The target is a bacterial protein annotated as containing a zinc/iron-chelating domain, and the binder is an antibody Fv.

Target sequence: MSENTKKDLFYEHGLRFQCQGSGKCCTSHGEFGFVFLTKDDRRRFAKHLKVTTSAFTKKYCDQTNGIWHLKEDKGNPDCMFLKNKGCSVYEARPNQCRTWPFWPEVMNAKAWKSEVANFCPGVGKGRLWSKEEIEQEMSKDRENERKLLGGL

Starting design: VH: QVQLVQSGAEVRKPGASVTVSCKTSGYTFLHYYIVWVRQAPGQGLEWMGVISLYSGIAYFAQKFKGRVTLTRDTSTSTVFMELSSLRSDDTAIYYCARGAMPRRPLRVEDYKMFWGQGTLVTVSS VL: DIVMTQSPLSLPVTPGEAASISCRSSQSVQDSSGRNYLDWYLQKPGQSPQLLIYLASNRDTGVPHRFSGSGSGTEFTLKISRVEAEDVGVYYCMQSKGIITFGQGTKVEIK

The two are predicted to dock like this:
């Protein structure tokens, strides 16, 4: 007999989600939270802004624990590119921002409720994301972490 | 209350391997990492490497590459540090410590590092 | 790697007197928001390191107010306004702006 044949995953039958242009993913609930950038993310930003990757990194980035991320302003929870409740560099978004909200650490019922549904107005709206699509996004987020740590 | 509890003291001969475990509790298993640090007798603290608890991906100080392996078991919230080809100058107290990598928009419960009690590894003939 | 240099390395003190420990980094540990990724730890004899001060100046929960941290960028100071017998041990600064590195330690002991 198999104890693992049926899972009660809260997303087993998919989840509806659509960005409502709220800007919520571009702001922080905590004391601080970073937008981490892989090397590919920094290159994409640099291309979008028509500067070199080195110039982009110097002007817009900082390191914490040796990992690159966007600069933050003291006391300002908003991302530097948040304008009018939207991302002003949407086409250049780093992978971290592309996979939200389908991050593995929030893909359990408790965390989803507290960190996503109560925070992001797009939950329950838009098209249905299948279990398989959600798990593909979770996999992209894991690979993003691999690239971030690999740059140490 | 975050706790990191390490396995007990070990004695080994040169050339052997040792594994130290670090069991964690008291926090949500999120984007946290465990660093490993050692302290030889009468010496300061030396960083050895880091493992992400979420992904299991590890990175090591160059001095220890090829000799140290970091793994984790998410079902028991336990991290393992294995040091191979032991030498007498590997005699030290080995510590695990937990840190956070907060990423927007998530909240993390605590940004501080928390330390295990240490594990003495003695390498002698 | 960011090199952390502490001074003094040995600090004998008389109970009730003030003590001061400095920590210098080879590169700034301050980010663009003004945060200084510099922590102070006390390792009492036979114990693991315990956090005293995080982000240069914030006392951890339960740390006595006689401990204070100051500084920014590349220079930092830990002060103990009135040293007590329980304050003996080795004090370490640690930076986390880059890959974590530690100062050499400052041994505080009663003379």
């Amino acid at each position: 007999m198999s104890e693992n044949t049926k899972k009660d995953l809260f997303y087993e039958h998919g989840l509806r989600f659509q960005c409502q242009g709220s800007g919520k993913c571009c702001t922080s609930h905590g004391e601080f939270g970073f937008v981490f950038l892989t090397k590919d993310d920094r290159r994409r930003f640099a291309k979008h802004l028509k500067v070199t990757t080195s110039a982009f990194t110097k002007k817009y980035c900082d390191q914490t624990n040796g990992i690159w991320h966007l600069k933050e302003d003291k006391g300002n929870p908003d991302c530097m590119f948040l304008k009018n409740k939207g991302c002003s560099v949407y086409e250049a978004r780093p992978n971290q921002c592309r996979t939200w909200p389908f991050w593995p650490e929030v893909m359990n019922a408790k965390a989803w409720k507290s960190e996503v549904a109560n925070f992001c107005p797009g939950v329950g709206k838009g098209r249905l994301w299948s279990k398989e699509e959600i798990e593909q996004e979770m996999s992209k987020d894991r690979e993003n972490e691999r690239k971030l740590l690999g740059g140490l | 209350q975050v706790q990191l509890v390490q396995s007990g003291a070990e004695v080994r001969k040169p050339g052997a391997s040792v594994t130290v475990s670090c069991k964690t509790s008291g926090y949500t298993f999120l984007h946290y990492y465990i660093v490993w640090v050692r302290q030889a007798p009468g010496q300061g603290l030396e960083w050895m490497g880091v493992i992400s608890l979420y992904s299991g991906i590890a990175y090591f100080a160059q001095k220890f590459k090829g000799r140290v392996t970091l793994t984790r078991d998410t079902s028991t919230s336990t991290v393992f540090m294995e040091l191979s080809s032991l030498r007498s100058d590997d005699t030290a107290i080995y510590y695990c410590a937990r840190g956070a990598m907060p990423r927007r928009p998530l909240r993390v419960e605590d940004y501080k590092m928390f330390w295990g009690q240490g594990t003495l590894v003695t390498v002698s003939s | 790697d960011i090199v952390m240099t502490q001074s003094p390395l040995s600090l004998p003190v008389t109970p009730g007197e003030a003590a001061s420990i400095s920590c210098r980094s080879s590169q700034s540990v301050q980010d663009s928001s003004g945060r200084n990724y510099l922590d102070w730890y006390l390792q009492k004899p036979g114990q693991s390191p315990q956090l005293l001060i995080y982000l240069a100046s914030n006392r951890d929960t339960g740390v006595p107010h006689r401990f204070s941290g100051s500084g920014s960028g590349t220079e930092f100071t830990l002060k103990i306004s009135r040293v007590e017998a329980e304050d003996v041990g080795v004090y370490y600064c640690m930076q986390s702006k880059g890959i974590i590195t530690f100062g050499q330690g400052t041994k505080v002991e009663i003379k």

The site combines loops (residues 24–36), a polar stretch from Asp62 to Gly66, an acidic patch formed by Glu105, Asp141 and Glu145, and a hydrophobic edge at Leu149 and Leu152. Binder residues carry H: or L: for the heavy or light chain, and unprefixed residues are the target's. Numbering is sequential along each chain. Every structure and effect on binding here comes from computational modelling, and none is measured.

## Step 1: H:I57L and H:L106G

Together, H:I57L and H:L106G are predicted to leave binding about the same. H:Leu57 keeps isoleucine's contact with Arg146 but loses Leu149. H:Gly106 gives up leucine's place against Trp100, Trp103, Val106 and Glu115, while H:Arg104 gains a hydrogen bond to Ser28. The CDR-H3 loop may compensate by rearranging. The starting design remains the incumbent.

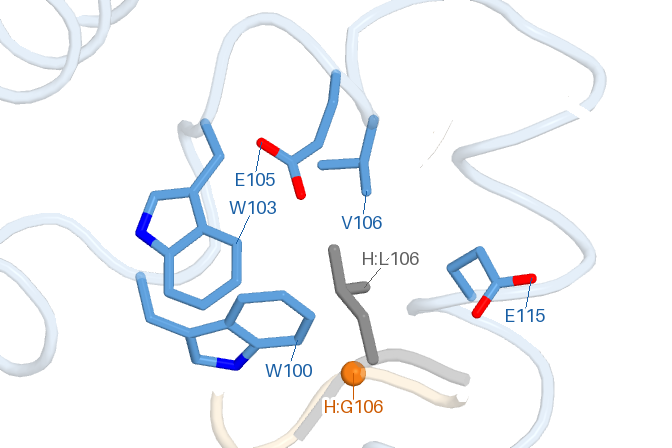
H:L106G near Trp100, Trp103 and Glu115, with the old side chain gray, the new residue orange and target residues blue. In every panel, a dashed line is a polar contact in that particular model; the description keeps to bonds found in a majority of the models.

## Step 2: H:S55G, H:Y59W and L:Y37G

Combining H:S55G, H:Y59W and L:Y37G has little predicted effect on binding, and the swaps are dropped. The glycines remove H:Ser55's hydrogen bond to Glu145 and L:Tyr37's contact with Thr64. Tryptophan does what tyrosine did, lying against Leu152 and hydrogen-bonding to its backbone. A new backbone bond between L:Gly98 and Gly66 may offset the losses.

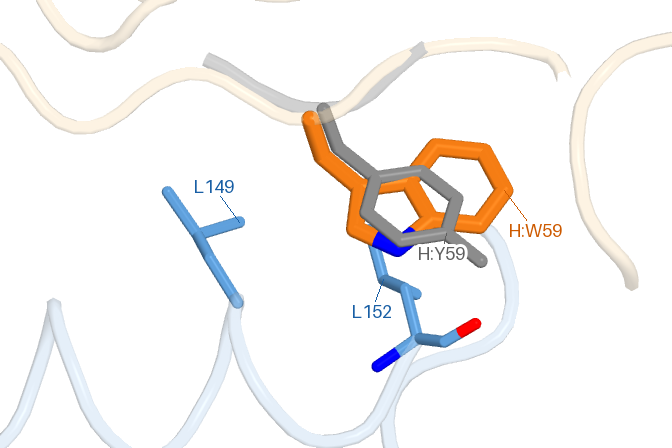
H:Y59W beside Leu149 and Leu152.

## Step 3: H:Y33F

H:Y33F, in CDR-H1, is predicted to improve binding and becomes the incumbent. Removing the hydroxyl replaces a hydrogen bond to Asn65 with simple ring contact. Perhaps that bond did not repay the cost of taking the hydroxyl out of water. The gain could also lie in CDR-L1, where L:Ser32 and L:Ser33 now hydrogen-bond to the Glu72 backbone.

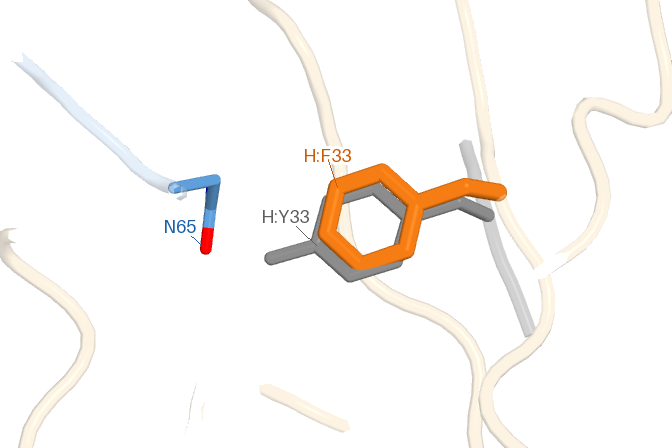
H:Y33F beside Asn65.

## Step 4: H:P105K

The model predicts that H:P105K impairs binding, so proline stays. In the incumbent, this CDR-H3 proline rests against Ser28 and His29, whereas lysine only grazes Glu31 and Phe32. L:Leu55 also loses Phe32. In this version of the loop, the flexible, charged side chain seems to find no partner to replace the lost contacts.

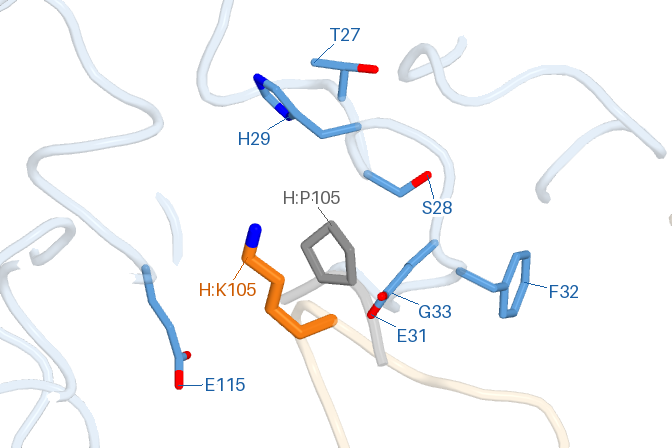
H:P105K with Ser28, His29, Glu31 and Phe32.

## Step 5: H:Y54R and H:R107T

With H:Y54R and H:R107T, binding is predicted to improve, and both swaps are carried forward. H:Tyr54, in CDR-H2, lay across Pro104, Asp141, Arg142 and Glu145, hydrogen-bonding to Asp141 and the Arg142 backbone. Arginine instead forms salt bridges with Glu105 and Glu145, a natural match for an acidic patch. H:His31 gains a hydrogen bond to Glu115. Position H:107 makes only glancing contact before and after, though this step cannot separate the two swaps.

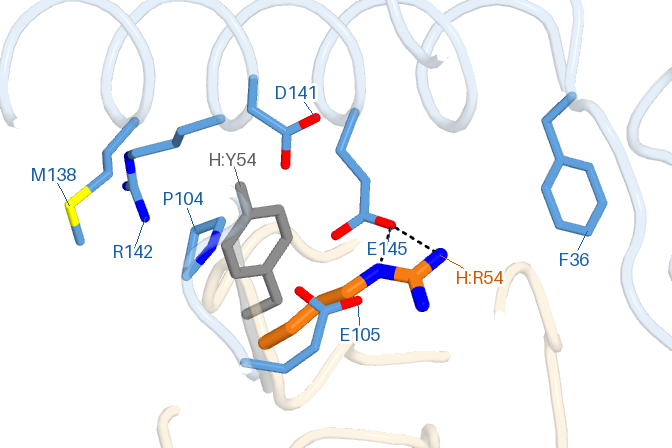
H:Y54R among Pro104, Glu105, Asp141, Arg142 and Glu145.

## Step 6: H:G56D and H:P105L

H:G56D with H:P105L leaves predicted binding essentially unchanged, and the incumbent stands. Neither glycine nor aspartate at H:56 holds a lasting contact. H:Leu105 moves from proline's Ser28 and His29 to Glu115 and Phe119, plausibly trading one surface for another of similar value.

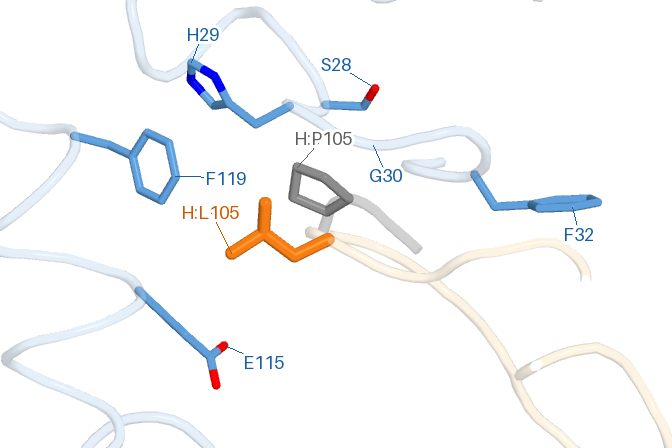
H:P105L with Ser28, His29, Glu115 and Phe119.

## Step 7: H:R103F, H:V108N and L:D31R

The set H:R103F, H:V108N and L:D31R is predicted to impair binding and is discarded. H:Arg103 lay against Phe36, Gln96 and Trp103 while forming salt bridges with Glu105 and Asp141. Phenylalanine keeps Phe36 and reaches Glu145 and Leu148, but cannot pair with charges. H:Asn108 loses valine's contacts with Glu31 and Phe32. L:Arg31 removes a like-charge pairing with Asp62, yet forms no salt bridge. The lost bridges are a likely cost, but the binder also shifts on the target, which obscures the cause.

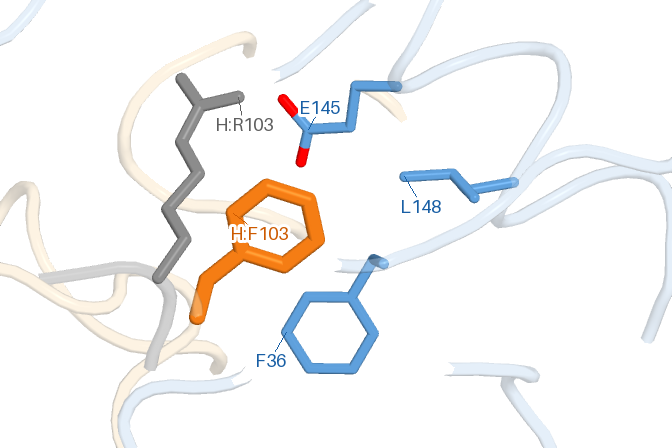
H:R103F near Phe36, Glu145 and Leu148, with the old binder laid onto the new pose.

## Step 8: H:S55R and H:R103K

Pairing H:S55R with H:R103K is predicted to impair binding severely, so neither is kept. H:Arg55 forms salt bridges with Asp141 and Glu145, but sits close to the positive Arg142 and loses serine's backbone bond to it. H:Lys103 retains Glu105 and Trp103 and touches Phe32, while losing Asp141, Phe36 and Gln96. Charge alone appears insufficient: lysine lacks arginine's broad, flat end group, and an extra arginine may crowd the patch.

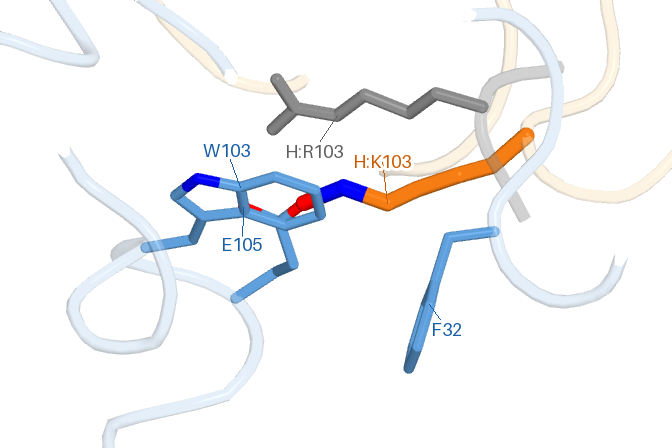
H:R103K near Phe32, Trp103 and Glu105, with the old binder laid onto the new pose.

## Step 9: L:D31E and L:G98Y

L:D31E and L:G98Y make no appreciable difference to predicted binding and are set aside. Glutamate, like aspartate, leaves a negative charge beside Asp62. In CDR-L3, where glycine only brushed Asn65 and Gly66, tyrosine reaches Gln63. However, L:Lys97 loses its bond to the Gln63 backbone, so the exchange may be even.

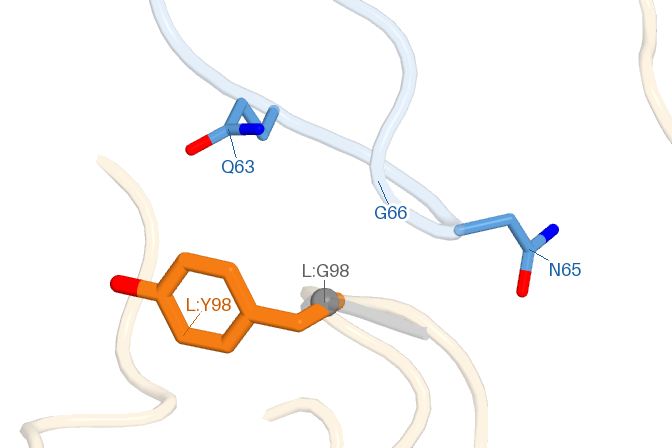
L:G98Y beside Gln63, Asn65 and Gly66.

## Step 10: H:P102R, H:P105K and H:Y111L

The CDR-H3 swaps H:P102R, H:P105K and H:Y111L are predicted to improve binding, giving a new incumbent. H:Arg102 leaves proline's place against Phe32 and Phe34 to form a salt bridge with Glu115, and H:Arg103 takes over the backbone bond to Phe34. H:Lys105 keeps proline's contact with His29 and hydrogen-bonds to the backbones of Ser28 and Ser114. H:Leu111 covers Phe32 as tyrosine did.

H:P105K was unfavorable in step 4, so its effect may depend on its neighbors. Replacing both prolines could let the loop settle differently, but no single swap can take the credit.

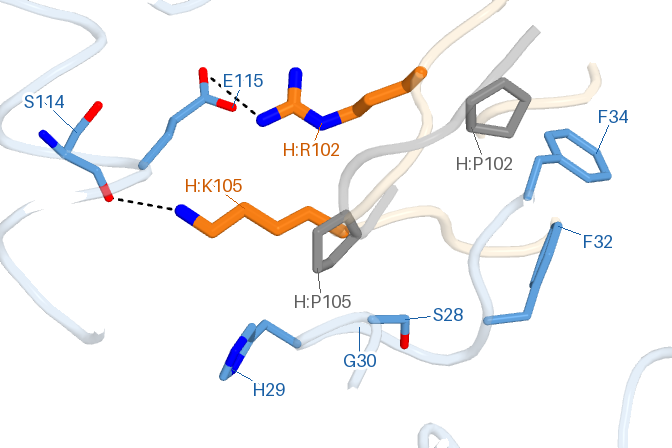
H:P102R and H:P105K with Ser28, His29, Phe32, Phe34, Ser114 and Glu115.

## Step 11: H:L30M, H:R54G and H:A58V

Applying H:L30M, H:R54G and H:A58V is predicted to impair binding, and the incumbent holds. Methionine touches Glu105 just as leucine did, and valine loses only alanine's faint contact with Leu149. H:Gly54 gives up the salt bridges to Glu105 and Glu145, making it the likeliest cause.

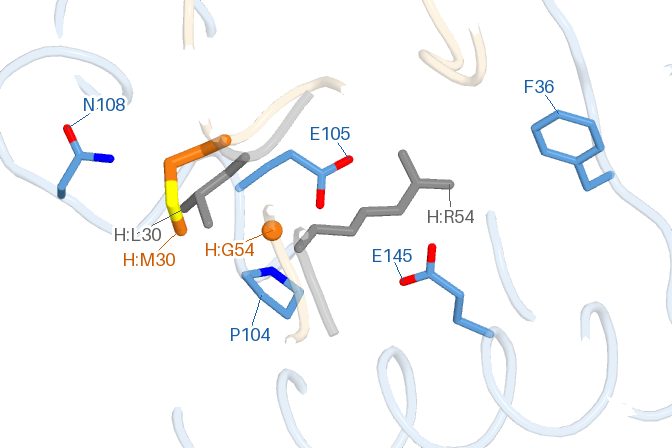
H:R54G and H:L30M near Pro104, Glu105 and Glu145.

## Step 12: L:G98S

Predicted binding holds steady with L:G98S, which is not adopted. Glycine's backbone hydrogen bond to Gly66 disappears, and serine only skims Asn65 and Gly66. That bond apparently contributes little.

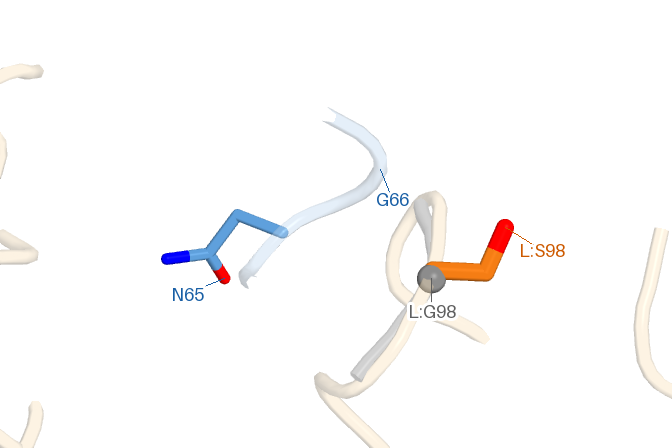
L:G98S beside Asn65 and Gly66.

## Step 13: H:R54S

On its own, H:R54S is predicted to impair binding, so arginine stays. Serine still touches Glu105, but it is short and neutral, and the salt bridges to Glu105 and Glu145 vanish. H:Arg102 also loses its bridge to Glu115. This isolates the value of H:Arg54 and supports the reading of step 11.

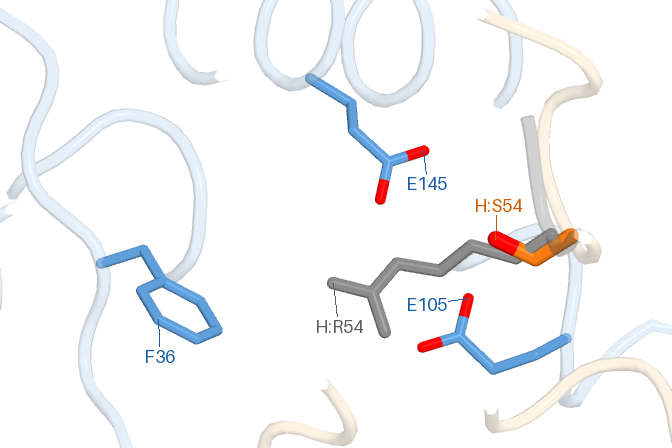
H:R54S near Glu105 and Glu145.

## Step 14: L:D31N

L:D31N is predicted to be roughly neutral for binding and is not retained. Asparagine keeps the contact with Asp62 without the like charge, and hydrogen bonds appear from L:Ser33 to Glu72 and L:Tyr37 to Thr64. These contacts look favorable and do not explain the flat result.

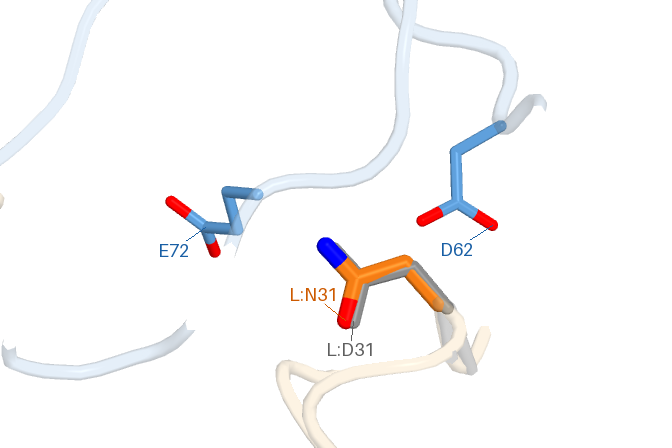
L:D31N with Asp62 and Glu72.

## Step 15: H:I57M, L:D31S and L:S33G

H:I57M, L:D31S and L:S33G are together predicted to impair binding, and all are dropped. H:Met57 keeps Arg146 and Leu149 but loses isoleucine's contact with Arg142. L:Ser31 largely withdraws from Asp62, and L:Gly33 is as marginal as the serine before it. L:Ile99 also loses Leu152. Several small losses may add up.

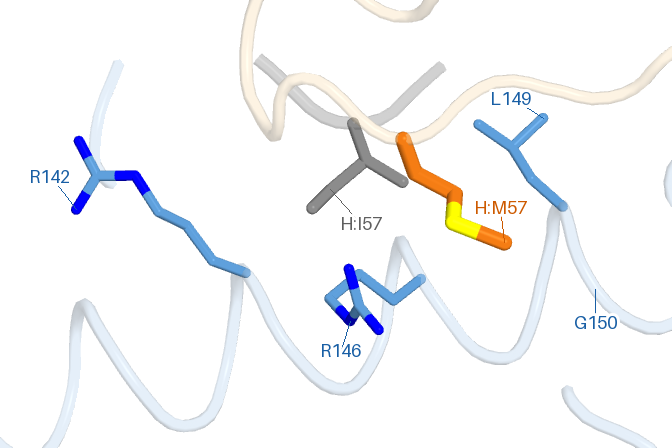
H:I57M beside Arg142, Arg146 and Leu149.

## The resulting design

The best design is the incumbent from step 10, carrying H:Y33F, H:Y54R, H:P102R, H:P105K, H:R107T and H:Y111L. It is predicted to bind far better than the start, with a confidently modelled interface.

Final design: VH: QVQLVQSGAEVRKPGASVTVSCKTSGYTFLHYFIVWVRQAPGQGLEWMGVISLRSGIAYFAQKFKGRVTLTRDTSTSTVFMELSSLRSDDTAIYYCARGAMRRRKLTVEDLKMFWGQGTLVTVSS VL: DIVMTQSPLSLPVTPGEAASISCRSSQSVQDSSGRNYLDWYLQKPGQSPQLLIYLASNRDTGVPHRFSGSGSGTEFTLKISRVEAEDVGVYYCMQSKGIITFGQGTKVEIK

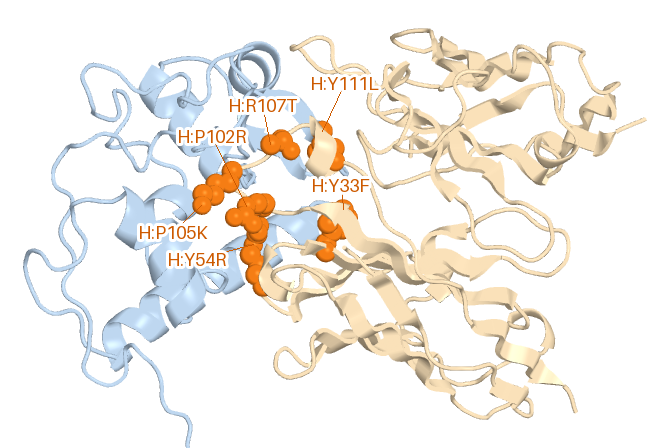
The whole final complex, with the target pale blue, the binder pale orange and side chains that differ from the start as orange spheres.

## What this target wants

The predictions favor arginines at the acidic patch: H:Arg54 spanning Glu105 and Glu145, and H:Arg103 pairing with Glu105 and Asp141 while lying against Phe36 and Trp103. The evidence is most direct for H:54, since H:103 changes only alongside other swaps. They also favor H:Arg102 at Glu115 together with H:Lys105 and H:Leu111, in a loop that bonds to the target's backbone and covers Phe32.

Around this core, the model prefers phenylalanine to tyrosine at H:33 against Asn65. The best design keeps a small serine at H:55 for Glu145, isoleucine at H:57 along Arg142, Arg146 and Leu149, and an aromatic ring at H:59 against Leu152. The light chain offers little predicted gain at L:31 or L:98.

The predictions argue against small neutral residues at H:54, against combining arginine at H:55 with lysine at H:103, and against introducing H:Lys105 alone. Positive charge appears to help where its shape and position let it reach an acidic partner while preserving the neighboring contacts.